# Side-chain replacements in a minibinder against an Azospirillum DRBM protein

The target is a DRBM domain-containing protein from Azospirillum brasilense, possibly just one domain of it.

Target sequence: MVEWLTGVGAYQRAYAGQHVATAWLDEALVTWCWSVESVDRHVGSGTADTEEAGKDAAMRMLIKAAGRSA

Starting minibinder: MEIKILAFDESNGILLLAASIIEGGEEARFHYRFTKEEKELVPIAVFVPAVPGALPEPVPLTEEVKKEGRRVARELVKYEEVKREIEEYLN

Predicted structure:
């Protein structure tokens, strides 16, 4: 089960395989940002209207990327 | 300073840029937003590996980190790839 962790700063993070999904609030635009990163590449990023929407988008991309790296 | 432009994404009218910077043996992955209102690369996140080769982790976006992000952005806008993507986004 992949879980969201609250860590340093206001970043929420989730890990699968060699990848991390991150979600955070851009306070200037009042929008939720997310990204999925691996050791050697950027997988994708985007924005969302709510925290849950941003985390859902990041999680979907994280699971897809981690499954593909097998 | 070695710069590697990783990706451009566009979401909800916002252009997003990711770039990897290696300087003095240290790597950081900077993320920027660009909007039609601001018309500049604004740092929004930085990911740094705890040790070389590790998965880059988000670090707090302090004023010192933002300053470094703006310094890097001044170099990024010199790249033709960045200029083209911004032009396409604005049109």
């Amino acid at each position: 089960m992949v879980e969201w962790l609250t860590g340093v700063g206001a970043y929420q993070r989730a890990y699968a395989g060699q990848h991390v999904a991150t979600a955070w609030l851009d306070e200037a635009l009042v929008t939720w940002c997310w990204s999925v990163e691996s050791v050697d590449r950027h997988v994708g990023s985007g924005t969302a209207d709510t925290e849950e929407a941003g985390k859902d988008a990041a999680m979907r991309m994280l699971i897809k990327a981690a499954g593909r790296s097998a | 300073m070695e710069i590697k432009i990783l990706a451009f994404d566009e979401s909800n009218g916002i252009l997003l840029l990711a770039a990897s910077i290696i300087e003095g043996g240290e790597e950081a992955r900077f993320h920027y937003r660009f909007t039609k209102e601001e018309k500049e690369l604004v740092p929004i996140a930085v990911f740094v590996p705890a040790v070389p080769g590790a998965l880059p982790e988000p670090v707090p976006l302090t004023e010192e980190v933002k300053k470094e992000g703006r310094r890097v952005a001044r170099e990024l806008v010199k790249y033709e790839e960045v200029k083209r993507e911004i032009e396409e986004y604005l049109n």

All structures and outcomes here are computed rather than measured, so every statement about binding is a prediction from a modeled interface.

## Step 1: A18Y and P56D

The binder's Ala18, on strand 2, rests against target His42, while its loop residue Pro56 grazes Val20, Ser38 and Val39. With tyrosine and aspartate there, the design scores below the start, which remains the running best. Tyr18 reaches target Glu37 as well as His42, and Asp56 makes a backbone hydrogen bond to Arg13. Binder Arg29 loses its salt bridge to Glu37, perhaps crowded by the new ring.

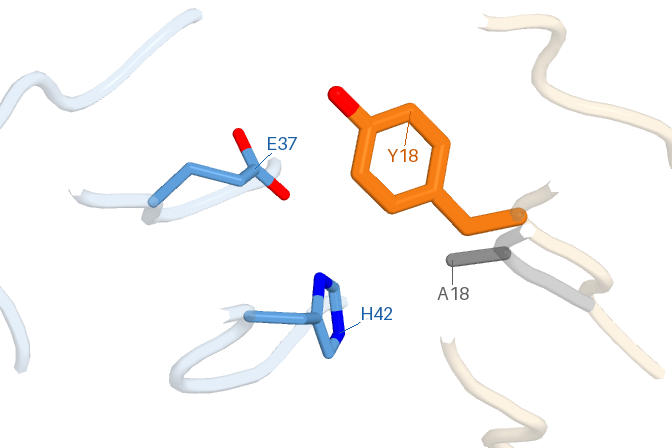
A18Y beside target Glu37 and His42, with the old side chain gray, the new one orange and target residues blue. The close-ups each come from a single predicted structure, whose polar contacts are dashed; some don't hold up in repeat predictions, and the text doesn't count them.

## Step 2: H31F and L55F

On strand 3, binder His31 hydrogen-bonds to target Glu37. Binder Leu55 nestles from a loop among Tyr15, Gln18, His19, Val20, Ser38 and Val39. Making both phenylalanine is predicted to be neutral, and neither is kept. Phe31 lies against Glu37 without the hydrogen bond, and Phe55 meets the same neighbors as leucine, suggesting room for either hydrophobe.

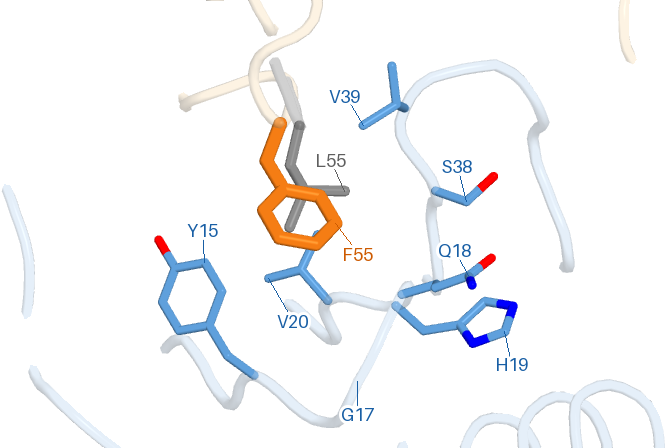
L55F among target Tyr15, Gly17, Gln18, His19, Val20, Ser38 and Val39.

## Step 3: A45F and L61Y

Binder Ala45, on strand 4, touches target Trp24, and the loop's Leu61 only brushes target Tyr11. The aromatic pair scores level with the running best and is set aside. Phe45 spreads across Tyr11, Thr22 and Trp24, while Tyr61 finds no lasting partner. Binder Glu57 loses its salt bridge to Arg13, which may offset the added packing.

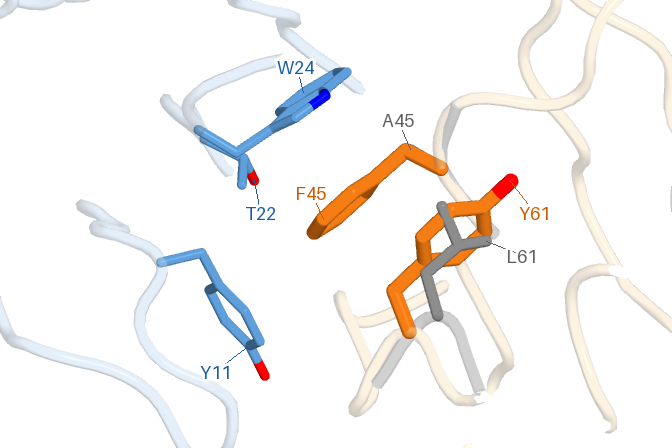
A45F and L61Y with target Tyr11, Thr22 and Trp24.

## Step 4: A54S and T62D

Both replacements fall in binder loop positions, where Ala54 skims target Val39 and Thr62 has no stable contact. Predicted binding is essentially unchanged, so the start stands. Ser54 and Asp62 stay just as peripheral, probably leaving their polar groups to solvent.

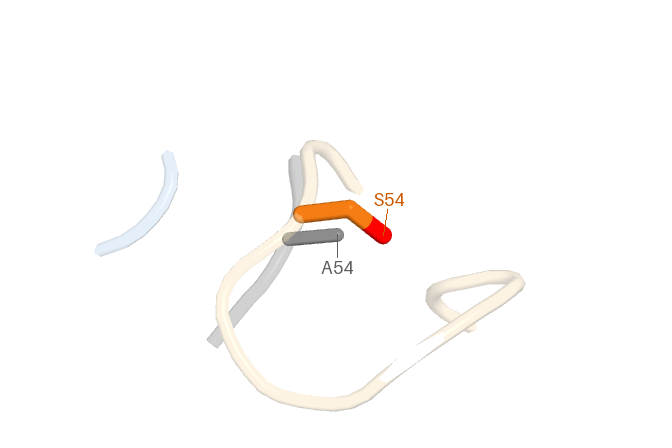
A54S, with no target residue near enough to draw.

## Step 5: R29L and I44L

Binder Arg29, on strand 3, forms a salt bridge with target Glu37 and hydrogen-bonds to the backbone of Ser38, Val39 and Arg41. On strand 4, Ile44 leans on target Trp24 and makes a backbone hydrogen bond to it. The double leucine variant is neither a better nor a poorer predicted binder, and is dropped. Leu29 merely touches Glu37, while Leu44 keeps the backbone bond and shifts toward Asp26 and Cys33. The contacts don't explain why losing the arginine's network costs so little.

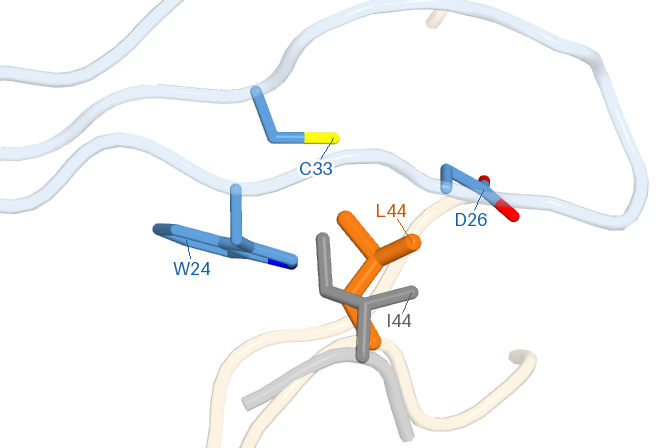
I44L near target Trp24, Asp26 and Cys33.

## Step 6: N12D and F47N

The binder's loop residue Asn12 hydrogen-bonds to both side chain and backbone of target Thr47, and its Phe47, on strand 4, covers Thr22 and Glu37. These replacements are predicted to be deleterious. Asp12 loses the backbone bond and sits near the like charge of target Asp49, while Asn47 trades ring packing for a hydrogen bond to Glu37. Either repulsion or lost burial could be responsible.

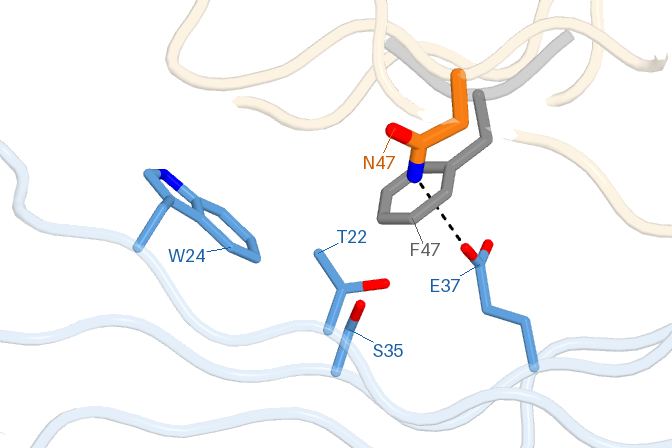
F47N with target Thr22, Trp24, Ser35 and Glu37.

## Step 7: A7K and L61K

Lysines replace binder Ala7, which meets target His42 from strand 1, and Leu61, at the fringe of target Tyr11. The result scores about the same as the running best and is not retained. Lys7 extends to Val43 and Lys61 lies along Tyr11, but binder Asp9 loses its hydrogen bond to His42, so gains and losses may cancel.

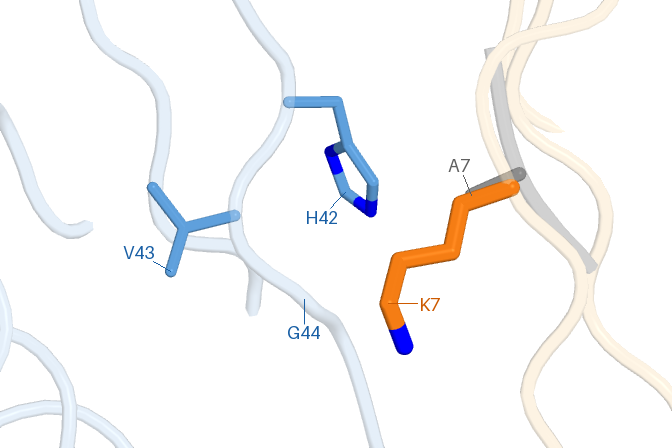
A7K beside target His42, Val43 and Gly44.

## Step 8: S11E and I44T

Binder Ser11, on strand 1, fits against target Gly46 and Thr47, hydrogen-bonding to the threonine's side chain and backbone. Ile44 is the binder residue leaning on Trp24. Together the replacements give a far poorer predicted binder. Glu11 keeps the backbone bond to Thr47 but loses the side-chain bond, and Thr44 no longer packs against Trp24. Since Leu44 also gave up that packing in a neutral pair, I suspect the serine matters more.

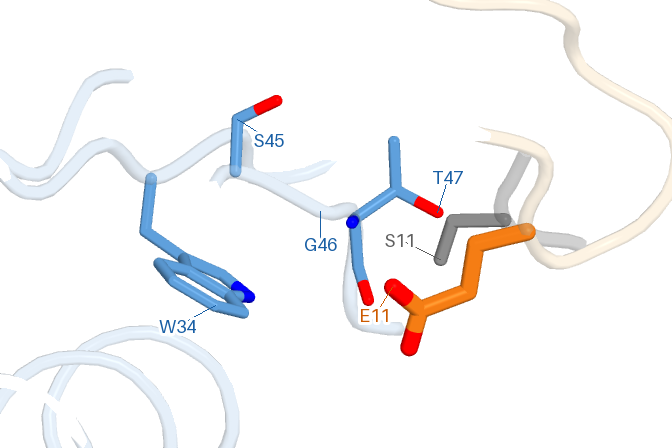
S11E with target Trp34, Ser45, Gly46 and Thr47.

## Step 9: A18S and L61F

Binder Ala18, against target His42, gains a hydroxyl, and Leu61, just reaching target Tyr11, becomes aromatic. This pair scores above the start, and both replacements enter the new running best. Ser18 hydrogen-bonds to His42, whereas Phe61 remains marginal. Elsewhere, binder Asp9 gains contact with Gly44, Phe47 with Trp24, and Pro56 a backbone bond to Arg13. A small polar partner for the histidine is a plausible cause, though it is not tested alone.

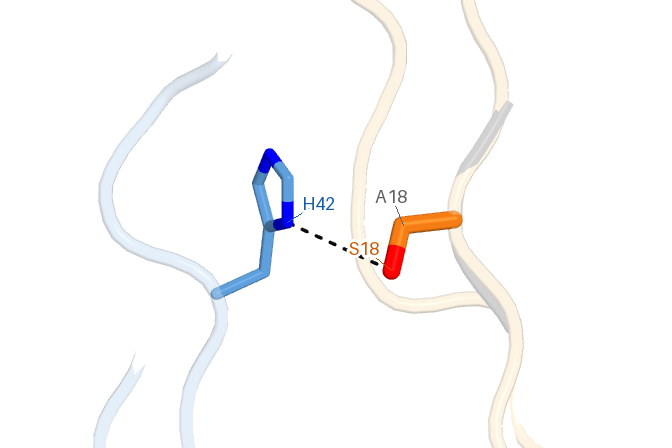
A18S next to target His42.

## Step 10: A45F and P56A

Binder Ala45 still touches target Trp24, and Pro56 now has its backbone bond to Arg13. The variant scores below the running best. Phe45 again covers Tyr11, Thr22 and Trp24, but Ala56 loses the Arg13 bond, and binder Ser18 loses its bond to His42. A45F belonged to a neutral pair earlier, so a loop loosened by removing proline is a reasonable suspect.

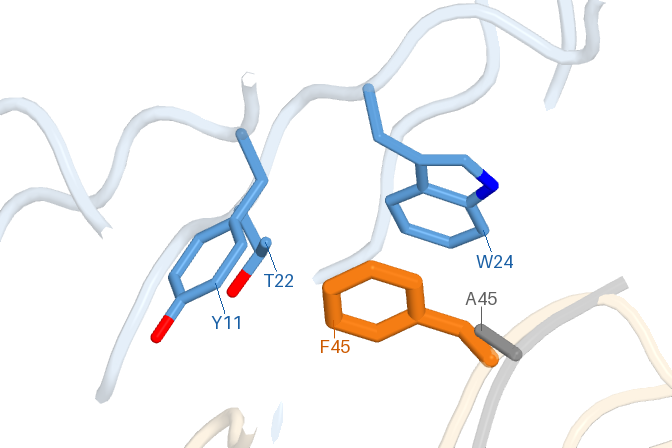
A45F against target Tyr11, Thr22 and Trp24.

## Step 11: R29M and F61Y

Methionine replaces binder Arg29, which ties together target Glu37 and the nearby backbone, and tyrosine replaces Phe61 at the edge of target Tyr11. The design is a poorer predicted binder. Met29 only rests on Glu37, Tyr61 stays marginal, and the Ser18 bond to His42 disappears. Leu29 was tolerated in step 5, so the arginine's importance may depend on its surroundings.

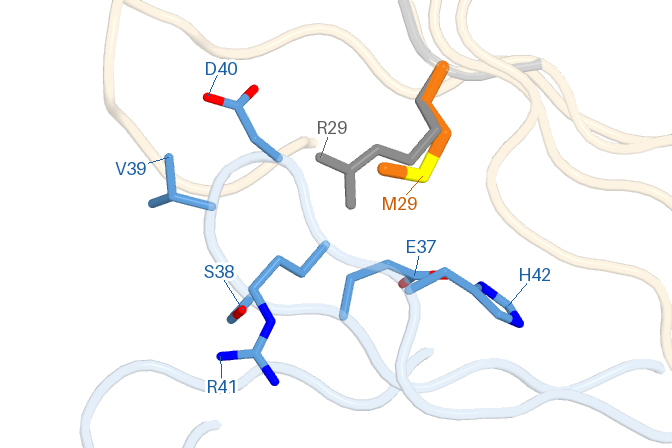
R29M with the target stretch from Glu37 to His42.

## Step 12: H31F and A54G

Binder His31 hydrogen-bonds to target Glu37, and Ala54 lies lightly on Val39. Replacing them is predicted to be neutral, leaving the step 9 design in place. Phe31 again substitutes packing for the hydrogen bond, and Gly54 hardly engages Val39. Neither original side chain appears essential.

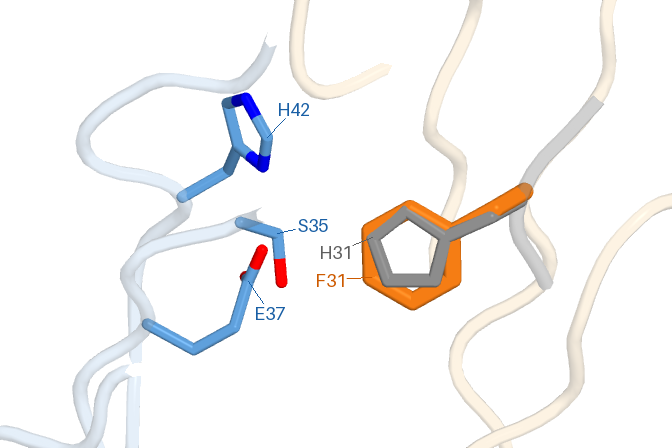
H31F near target Ser35, Glu37 and His42.

## Step 13: I5E and S20I

Neither binder Ile5, on strand 1, nor Ser20, on strand 2, has a consistent target contact. The replacements are predicted to be beneficial, and both join the running best. Glu5 and Ile20 each lie against target Arg41, and Glu5 hydrogen-bonds to the His42 backbone. The pair seems to extend the interface along this target loop. An acid should suit the arginine's neighborhood, although no salt bridge appears.

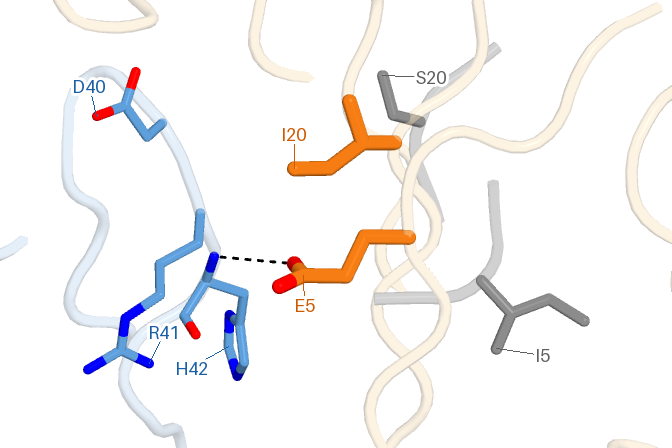
I5E and S20I with target Asp40, Arg41 and His42.

## Step 14: A7I and P56L

Binder Ala7 sits against target His42, while Pro56 touches Glu37 and bonds through its backbone to Arg13. With larger hydrophobes at both, the design scores far below the running best. Ile7 retains His42 and Leu56 the Arg13 bond, but binder Ile20 leaves Arg41 and Arg29 loses its salt bridge. A branched residue may fit poorly where flexible lysine was tolerated, or the loop may need its proline.

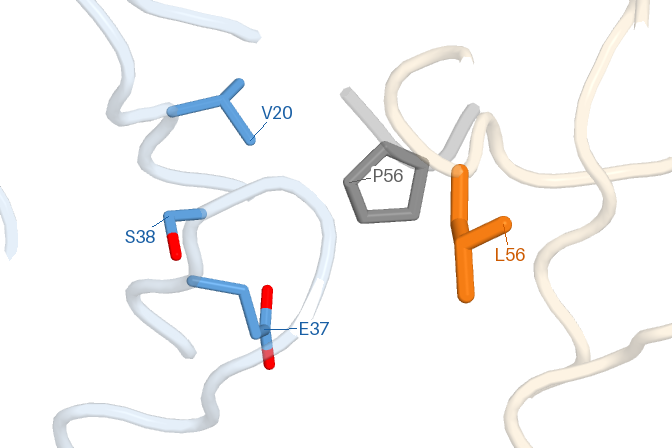
P56L beside target Val20, Glu37 and Ser38.

## Step 15: S11L and R33Y

Binder Ser11 hydrogen-bonds to target Thr47, and Arg33, on strand 3, pairs with Asp26 while touching Leu29. This combination is predicted to be strongly deleterious. Leu11 keeps only contact with Gly46, and neighboring Asn12 loses its bond to the Thr47 backbone. Tyr33 meets target Ala28 and Leu29 but cannot form the salt bridge. Nonpolar contact apparently compensates poorly for these polar anchors.

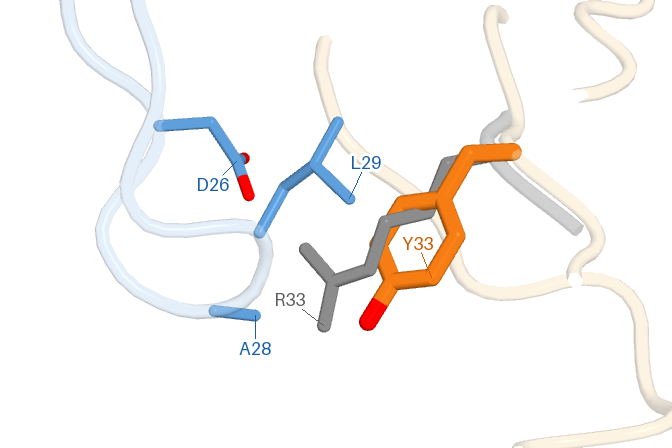
R33Y with target Asp26, Ala28 and Leu29.

## Step 16: L55E and P58M

Binder Leu55 fills the site around target Tyr15, Val20 and Val39, and Pro58 in the same loop rests on Tyr11 and Arg13. A much poorer predicted binder results. Glu55 retains only a glancing contact with Tyr15, Met58 lies against Tyr11 and Trp24, and binder Arg29 loses its salt bridge. Burying a carboxylate in a site that accepted leucine and phenylalanine is probably too costly, though the lost proline may contribute.

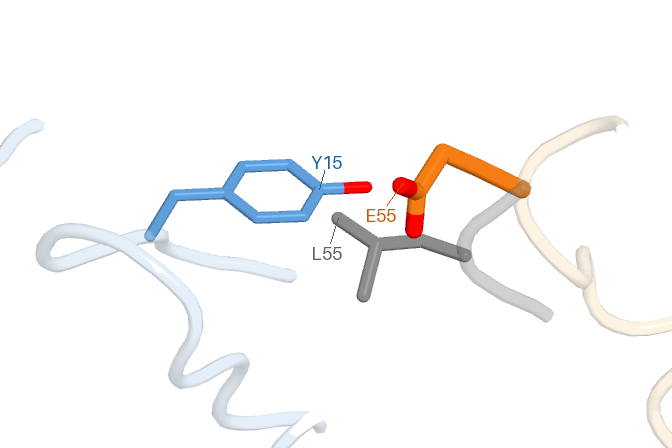
L55E near target Tyr15, with the old binder superimposed on the new pose.

## Step 17: D9Y and F47H

From strand 1, binder Asp9 hydrogen-bonds to target His42 and Ser45, while Phe47 covers Thr22, Trp24 and Glu37. The variant scores below the running best. Tyr9 lies along Val43, Gly44 and Ser45 without those bonds. His47 keeps Thr22 and Trp24 and bonds to Glu37, which loses its bond to binder His31. The missing aspartate network is a likely cost.

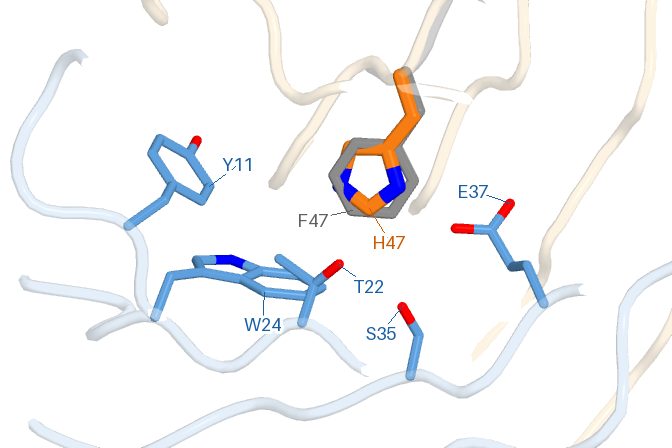
F47H among target Tyr11, Thr22, Trp24, Ser35 and Glu37.

## Step 18: F47I and P60Y

Binder Phe47 spans target Thr22, Trp24 and Glu37, whereas the loop's Pro60 just brushes Val8. These replacements are predicted to be deleterious. Tyr60 gains contact with Val8 and Gly9, but Ile47 scarcely reaches Glu37 and leaves the others, and binder Arg29 loses its salt bridge. Hydrophobicity alone seems insufficient at 47 without the ring's reach.

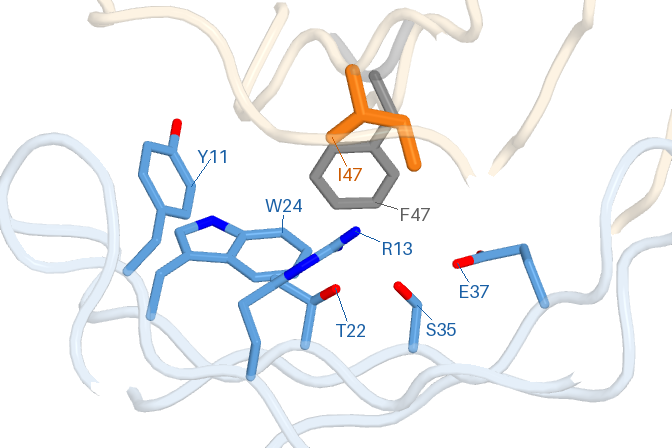
F47I with target Tyr11, Arg13, Thr22, Trp24, Ser35 and Glu37.

## The resulting design

The overall best comes from step 13 and carries I5E, A18S, S20I and L61F. It scores far above the start, with a confidently predicted interface.

Final sequence: MEIKELAFDESNGILLLSAIIIEGGEEARFHYRFTKEEKELVPIAVFVPAVPGALPEPVPFTEEVKKEGRRVARELVKYEEVKREIEEYLN

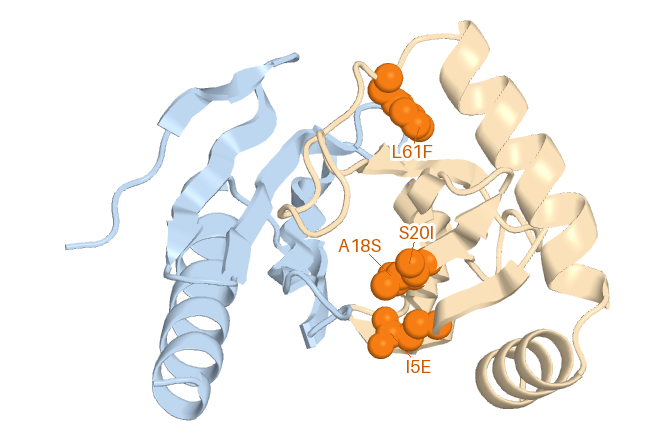
The final complex, with the target pale blue, the binder pale orange and side chains that differ from the start as orange spheres.

## What this target wants

Because replacements came in pairs, individual preferences remain inferences. Along target Arg41 to Thr47, the predictions favor hydrogen-bonding binder residues, namely Glu5, Asp9, Ser11, Asn12 and Ser18, with Ile20 against Arg41. They also favor keeping binder Arg33 opposite target Asp26 and, less consistently, Arg29 opposite Glu37.

Across the target's strands, the modeled interface rests on the binder's backbone bond from position 44 to Trp24, phenylalanine at 47, and leucine or phenylalanine at 55, with Pro56 and Pro58 probably holding the loop in shape. Binder positions 31, 54 and 62 appear permissive.

The predictions argue against a charge at binder position 55, an acid at 12, large side chains at 9, 11 or 18, and giving up Phe47 or those prolines. Extra packing does not appear to repay the loss of the well-placed polar bonds to His42, Ser45 and Thr47.